The binder covers a surface of MraZ, a transcriptional regulator from Actinomycetota, that runs from the target's N-terminal strand and a neighbouring short helix to a helix near its C-terminus. The binder is a 64-residue miniprotein that lays two helices across this surface. All structures and outcomes here come from computation, not from measurement.

Target: MFLGTFEHSLDEKGRLILPSAFREQFRAGAFLTESLDGCLSLMTESIFKEQVAEKQQLARAGRIARNQLRAFAAGSTRVTPDKQGRIPVSLDQRDFAGISKACVINGAITHLEVWSHDRWAELGGEGREALIAGDDTDIHLRLLLGQENQT

Starting design: SKEARQALIEALKAILKYYLRKYLQLAKILDRGEKPDKKEFPYNISEYANIIEALVEAIKALRQ

Predicted starting complex, target first:
Amino acid sequence: MFLGTFEHSLDEKGRLILPSAFREQFRAGAFLTESLDGCLSLMTESIFKEQVAEKQQLARAGRIARNQLRAFAAGSTRVTPDKQGRIPVSLDQRDFAGISKACVINGAITHLEVWSHDRWAELGGEGREALIAGDDTDIHLRLLLGQENQT
Amino acid sequence: SKEARQALIEALKAILKYYLRKYLQLAKILDRGEKPDKKEFPYNISEYANIIEALVEAIKALRQ
């Protein structure tokens, strides 16, 4: 389970320190992937395997092109946090996500998202006032329980 | 009854909100490299996460 929003920066070697709360969950390794949302996604191995299986099923059903599955796999790197909790972010991944230095790491319940600070500022708007006030509990409550749309 | 079931869901949401706030506060304290006050945060981050997950599952089960 991944919750909370954290501002971190790449170091000079292109490594990103993970929030302390999440490091143990990735100790055995993780996959850093390119997201269609324009961010990076950091997944456990089990979540990554589920994502691959889902995309394979969608490609077989004609819901996505087969080259989209290949691009997802090619844009993914296996990473393991070092003793300081840092992961490498490849140059291609940085270029994809528009990351030069400043990042936002966001808990998306099942995985982490890594955003450039600028892209996050453009897309973070709907909960922004609550985040600025420092009370984001209601935002996370809605994420955990989902929208109560089934009446 | 529907009213009793909904009242229980709302009570569980209030409890969930409390533990979720503790989790989020603790995660920020740890990310700054600070030592949390054990009186204010008697559980570690994993224990808070387990409580939250259990409360979410309970609420979802009651909604069905």
């Amino acid at each position: 389970m991944f919750l909370g929003t954290f501002e971190h920066s790449l170091d000079e070697k292109g490594r990103l320190i993970l929030p302390s709360a999440f490091r143990e969950q990735f100790r055995a390794g993780a996959f850093l992937t390119e997201s269609l949302d324009g961010c990076l996604s950091l997944m456990t191995e089990s979540i990554f395997k589920e994502q691959v299986a889902e995309k394979q099923q969608l490609a077989r059903a004609g819901r996505i092109a087969r080259n989209q599955l290949r691009a997802f796999a090619a844009g993914s790197t296996r990473v393991t946090p070092d003793k300081q909790g840092r992961i490498p972010v490849s140059l291609d991944q940085r270029d994809f996500a528009g990351i030069s230095k400043a990042c936002v790491i966001n808990g998306a319940i099942t995985h982490l998202e890594v955003w450039s600070h600028d892209r996050w500022a453009e897309l973070g708007g709907e909960g922004r006032e609550a985040l600025i006030a420092g009370d984001d509990t209601d935002i996370h409550l809605r994420l955990l329980l989902g929208q109560e749309n089934q009446t | 009854s529907k009213e009793a079931r909904q009242a229980l869901i709302e009570a569980l949401k209030a409890i969930l909100k409390y533990y979720l706030r503790k989790y989020l506060q603790l995660a920020k304290i740890l990310d700054r490299g600070e030592k949390p006050d054990k009186k204010e945060f008697p559980y570690n981050i994993s224990e808070y996460a387990n409580i939250i997950e259990a409360l979410v599952e309970a609420i979802k089960a009651l909604r069905q």

## Trial 1

The edits are K13->I, R21->K, A27->S and A49->G. K13 rests on target L145 and A27 on target F6, while R21 and A49 graze target T137 and M1, respectively. The predicted interaction benefits, and all four edits are kept. The new residues touch much the same partners, but binder K28 gains a salt bridge to target D136 and binder L24 reaches target D136 and T137. These gains may outweigh two lost contacts with target L145.

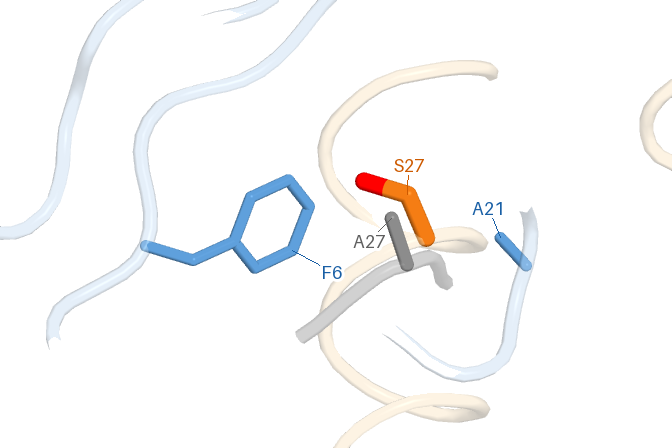
A27->S near target F6 and A21, with the old side chain gray, the new one orange and target residues blue. These views use one predicted model apiece and draw its polar contacts as dashes; a bond that most other predictions lack is treated as absent in the text.

## Trial 2

This trial combines L16->M, Y23->L, L30->V and E53->R. In the target, L16 touches L141 and L145, Y23 touches M1 and L3, L30 hydrogen-bonds through its backbone to S20, and E53 touches M1. Predicted affinity is greatly reduced. No reliable pose emerges, so the cause cannot be located.

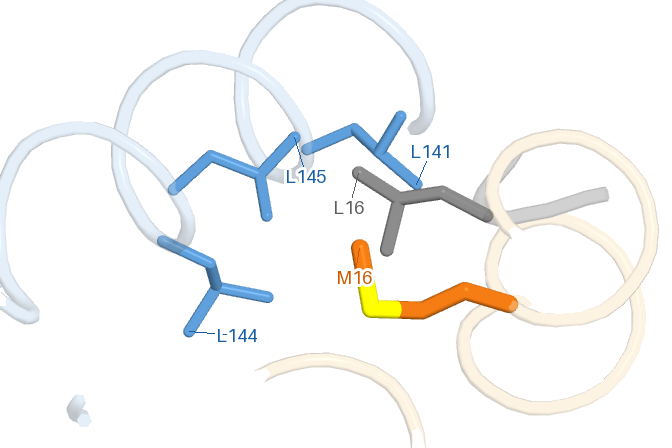
L16->M beside target L141, L144 and L145.

## Trial 3

L24->F replaces a leucine lying against target L3, D136, T137 and H140. D31->L replaces an aspartate that packs against target F6 and P19 and hydrogen-bonds to target H8 and S20. Against the best design so far, the variant loses heavily on predicted affinity. Its placement is uncertain, but leucine cannot make side-chain hydrogen bonds, and phenylalanine may be too bulky.

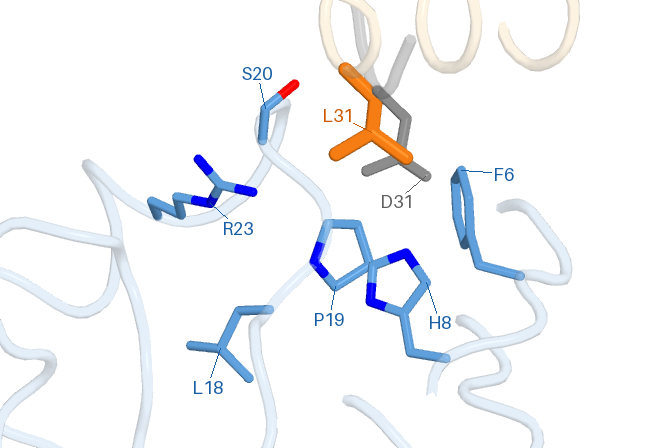
D31->L, overlaid on the earlier pose, near target F6, H8, P19 and S20.

## Trial 4

The edits are K17->Q, D31->H and E53->D. K17 forms a salt bridge with target D138, D31 bonds to target H8 and S20, and E53 lies against target M1. On this prediction, binding would be much weaker, with no dependable pose. Glutamine lacks the charge for a salt bridge, and a histidine ring may fit poorly where aspartate sat.

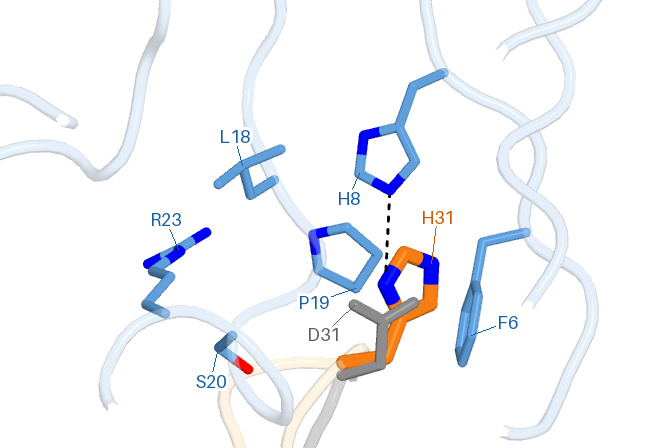
D31->H among target F6, H8, P19 and S20.

## Trial 5

L16->V, Y23->I, L24->W and R63->V come together. L16 touches target L141 and L145, Y23 and L24 share target L3, and R63 brushes target L145. The modelled interaction suffers badly, and the binder has no clear placement. Tryptophan may crowd the interface, and three new β-branched residues could strain the helices.

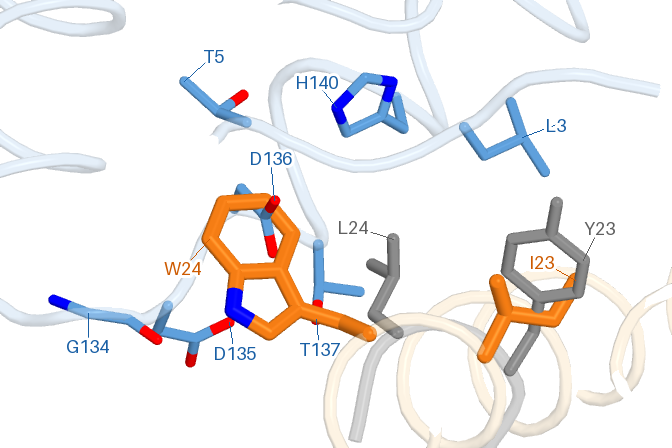
L24->W and Y23->I, overlaid on the earlier pose, near target L3, D136, T137 and H140.

## Trial 6

L20->I alters a residue nestled among target T137, H140, L141 and L144, and L30->I alters one whose backbone bonds to target S20. Predicted affinity is essentially unchanged, and neither edit is kept. I20 retains all four partners, suggesting that a similar hydrophobic side chain serves here. I30 touches target A21, while binder K28 loses its salt bridge.

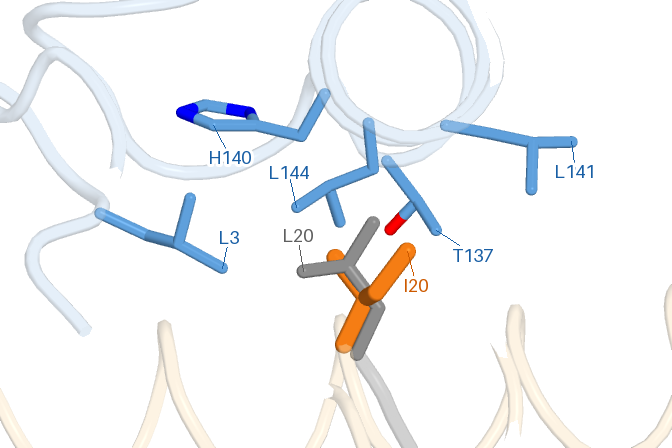
I20 from the L20->I edit, among target T137, H140, L141 and L144.

## Trial 7

The edits are S27->A, L30->E and I45->L. S27 touches target F6, L30 bonds to target S20, and I45 only just reaches target A21. The variant beats the best design so far on predicted affinity, and all three edits carry forward. A27 still meets target F6, E30 only skims target S20, and L45 now packs against target A21. That closer packing may help, as may alanine's preference for helices.

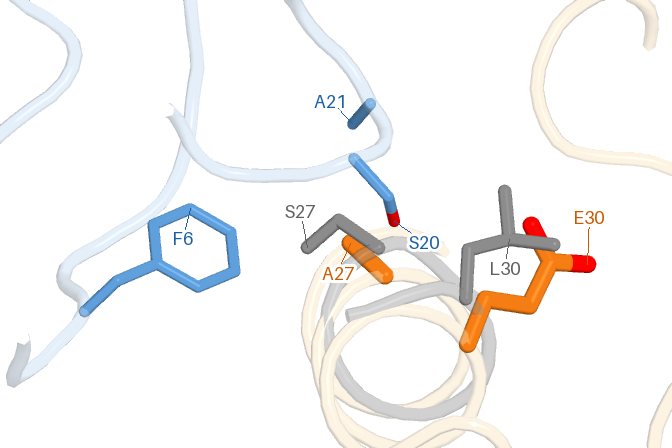
S27->A and L30->E near target F6, S20 and A21.

## Trial 8

This trial makes K17->M, L24->Q, L45->W and K60->W. On the target, K17 pairs with D138, L24 covers L3, L45 meets A21 and K60 grazes L144. Binding is predicted to be much weaker, and no pose is trustworthy. Removing a charge pair, making a packing residue polar and adding two large rings could each contribute.

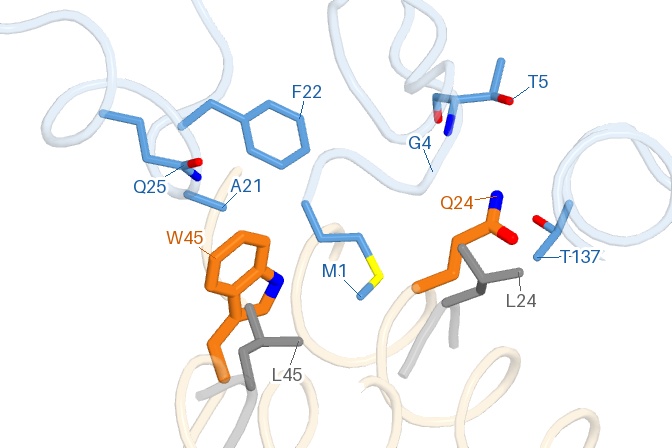
L24->Q and L45->W near target M1, A21, F22 and T137.

## Trial 9

K17->R, K21->R, D31->E and E53->N are all fairly conservative. The old residues contact target D138, D135, H8 and M1, respectively, among others, K21 only faintly. The computed interaction suffers greatly. Yet R17 keeps the salt bridge, E31 still bonds to target H8 and S20, and N53 still meets target M1. Position 17 loses target T137 and binder K28 loses target F6, but these small changes hardly explain the drop.

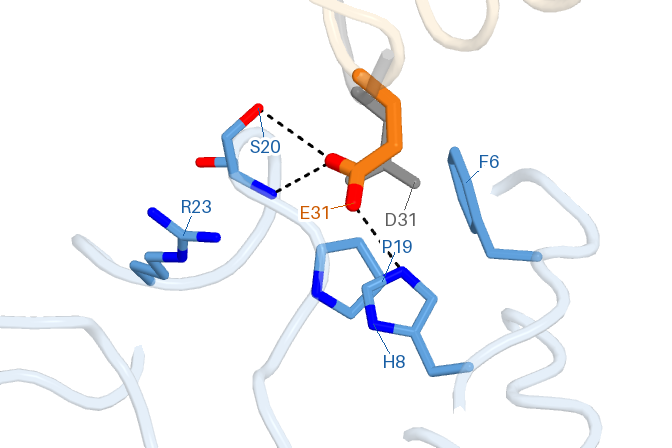
D31->E beside target F6, H8, P19 and S20.

## Trial 10

The edits are I13->L, L24->F and E30->Q. I13 touches target L145, L24 touches target L3, D136 and T137, and E30 skims target S20. Modelled affinity falls sharply, without a reliable pose. L24->F is the likeliest cause, since it recurs from trial 3 and the other two positions have accepted changes.

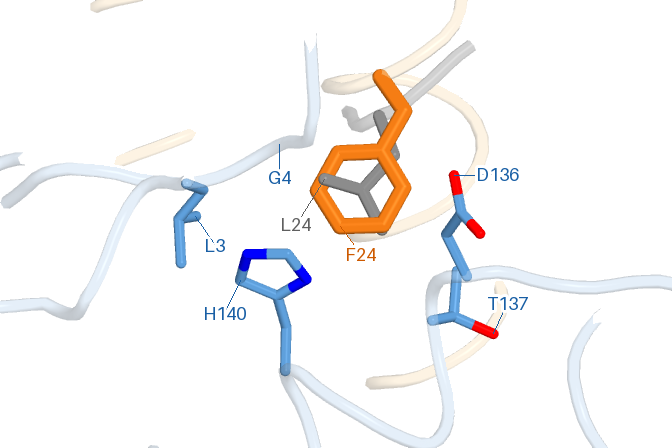
L24->F near target L3, D136, T137 and H140.

## Trial 11

L20->N changes the leucine against target T137, H140, L141 and L144, and E53->R changes the glutamate against target M1. The variant falls far behind the best design so far in predicted affinity and cannot be placed with confidence. Asparagine probably suits the target's leucines poorly, although E53->R may share the blame.

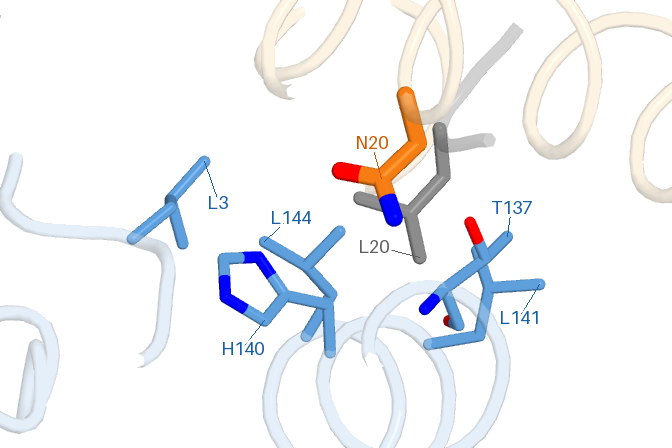
L20->N facing target T137, H140, L141 and L144.

## Trial 12

L20->S is joined by L45->E and R63->A. L20 sits against target L141 and L144, L45 meets target A21, and R63 brushes target L145 and E148. The prediction is for much weaker binding, with no settled pose. Two hydrophobic contacts turn polar at once, and serine would probably leave a cavity.

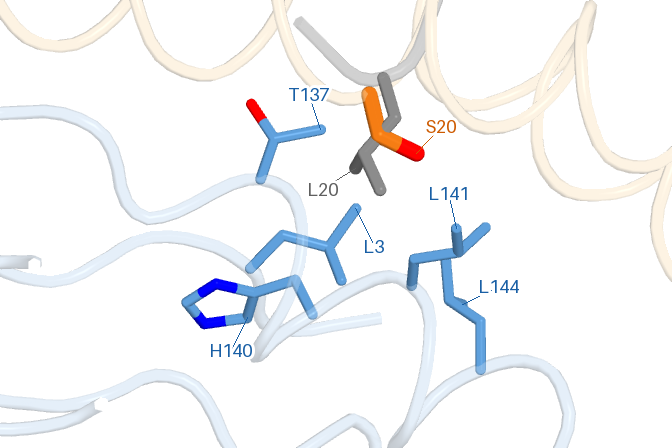
L20->S, overlaid on the earlier pose, near target H140, L141 and L144.

## Trial 13

Y23->L and L24->V change neighbours that both touch target L3, with L24 also reaching target D136 and T137. The predicted interaction suffers severely. L23 keeps its contact, but V24 loses all three partners and meets target G4 instead. Valine seems too short to span this site, though losing the tyrosine may also matter.

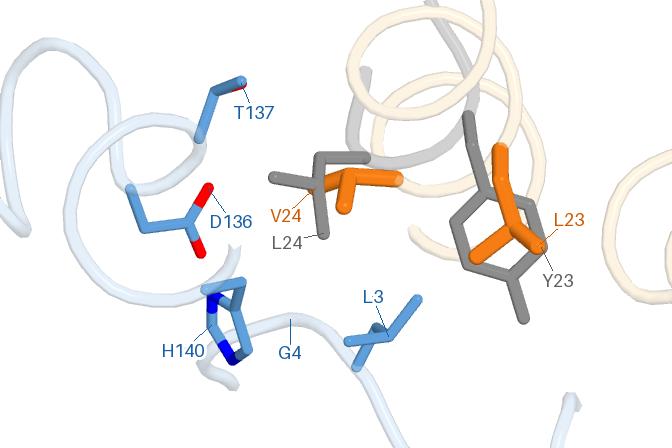
L24->V and Y23->L near target L3, G4, D136 and T137.

## Trial 14

The edits are D31->H, Y43->F, G49->A and K60->N. D31 bonds to target H8 and S20, Y43 lies in a loop without a steady target contact, and G49 and K60 graze target M1 and L144, respectively. Computed affinity is much reduced, and the pose is uncertain. As in trial 4, histidine at 31 is a suspect, here as the only edit to a substantial contact.

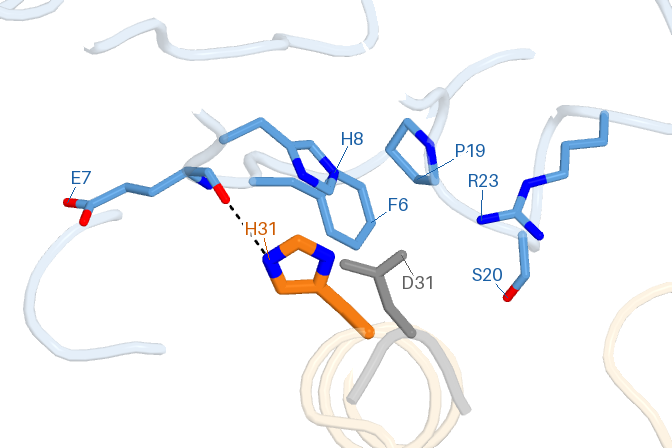
D31->H near target F6, H8, P19 and S20.

## Trial 15

This trial combines L16->M, D31->E, L45->F and E53->D. In the target, L16 touches L141 and L145, D31 bonds to H8 and S20, L45 meets A21 and E53 meets M1. The variant loses by a wide margin on predicted affinity and has no convincing pose. Glutamate may be too long for position 31, but no edit can be singled out.

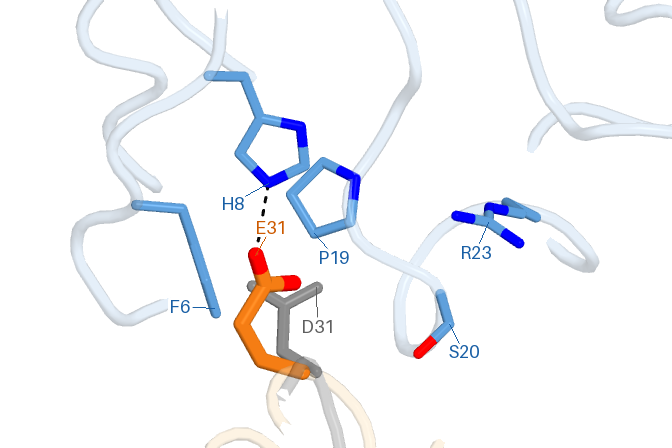
D31->E near target F6, H8, P19 and S20.

## Trial 16

D31->N changes the residue bonded to target H8 and S20, and G49->L changes one that scarcely reaches target M1. On this prediction, binding would be stronger, and both edits are kept. N31 preserves aspartate's size and contacts and adds a hydrogen bond from its backbone to target S20. L49 packs against target M1, which binder I52 no longer touches. Either edit could supply the gain.

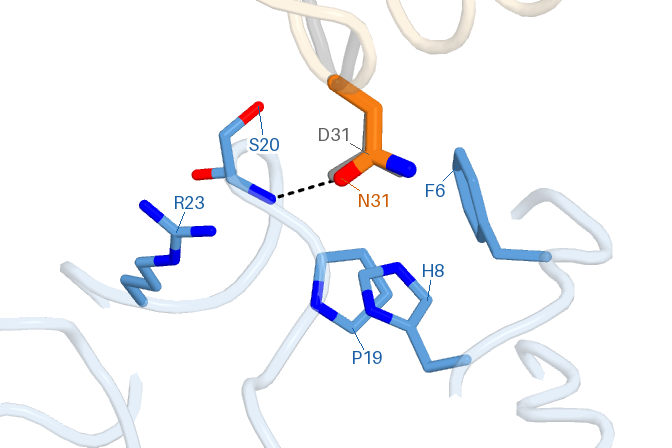
D31->N among target F6, H8, P19 and S20.

## Trial 17

The edits are K17->M, L20->R, K28->E and N31->D. K17 and K28 pair with target D138 and D136, L20 lies against target L141 and L144, and N31 bonds to target H8 and S20. The modelled interaction suffers greatly, leaving no reliable pose. Aspartate served at 31 before, so the likelier causes are the removal of both lysines and the new charge at 20.

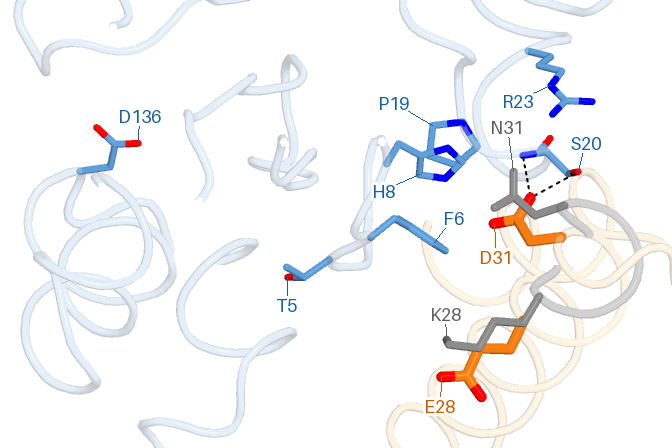
N31->D and K28->E near target F6, H8, S20 and D136.

## The final design

The best design overall comes from trial 16. It differs from the start by K13->I, R21->K, L30->E, D31->N, I45->L and A49->L, and is predicted, with a confidently modelled interface, to bind far better.

Final design: SKEARQALIEALIAILKYYLKKYLQLAKIENRGEKPDKKEFPYNLSEYLNIIEALVEAIKALRQ

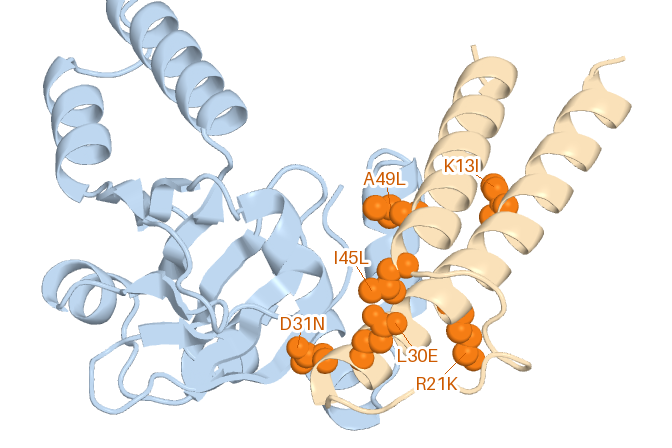
The final complex, with the target pale blue, the binder pale orange and side chains that differ from the start as orange spheres.

## What the target wants

Edits always came in groups, so these preferences are inferences. The predictions favor a hydrophobic stripe along the binder's first helix: I13, L16 and leucine or isoleucine at 20 against target L141, L144 and L145, then Y23 and L24 against target L3. Lysines at 17, 21 and 28 pair with target D138, D135 and D136, respectively. Position 31 favors a short hydrogen-bonding residue, asparagine or aspartate, beside target H8 and S20. On the second helix, L45 covers target A21, L49 and E53 meet target M1, and V56 and I59 meet target L144 and L145.

The predictions disfavor polar or charged residues at 20, aromatic, shorter or polar replacements for L24, and leucine, histidine or glutamate at 31. Every variant that altered L16, K17, Y23 or E53 also fared poorly, so these are best left in place.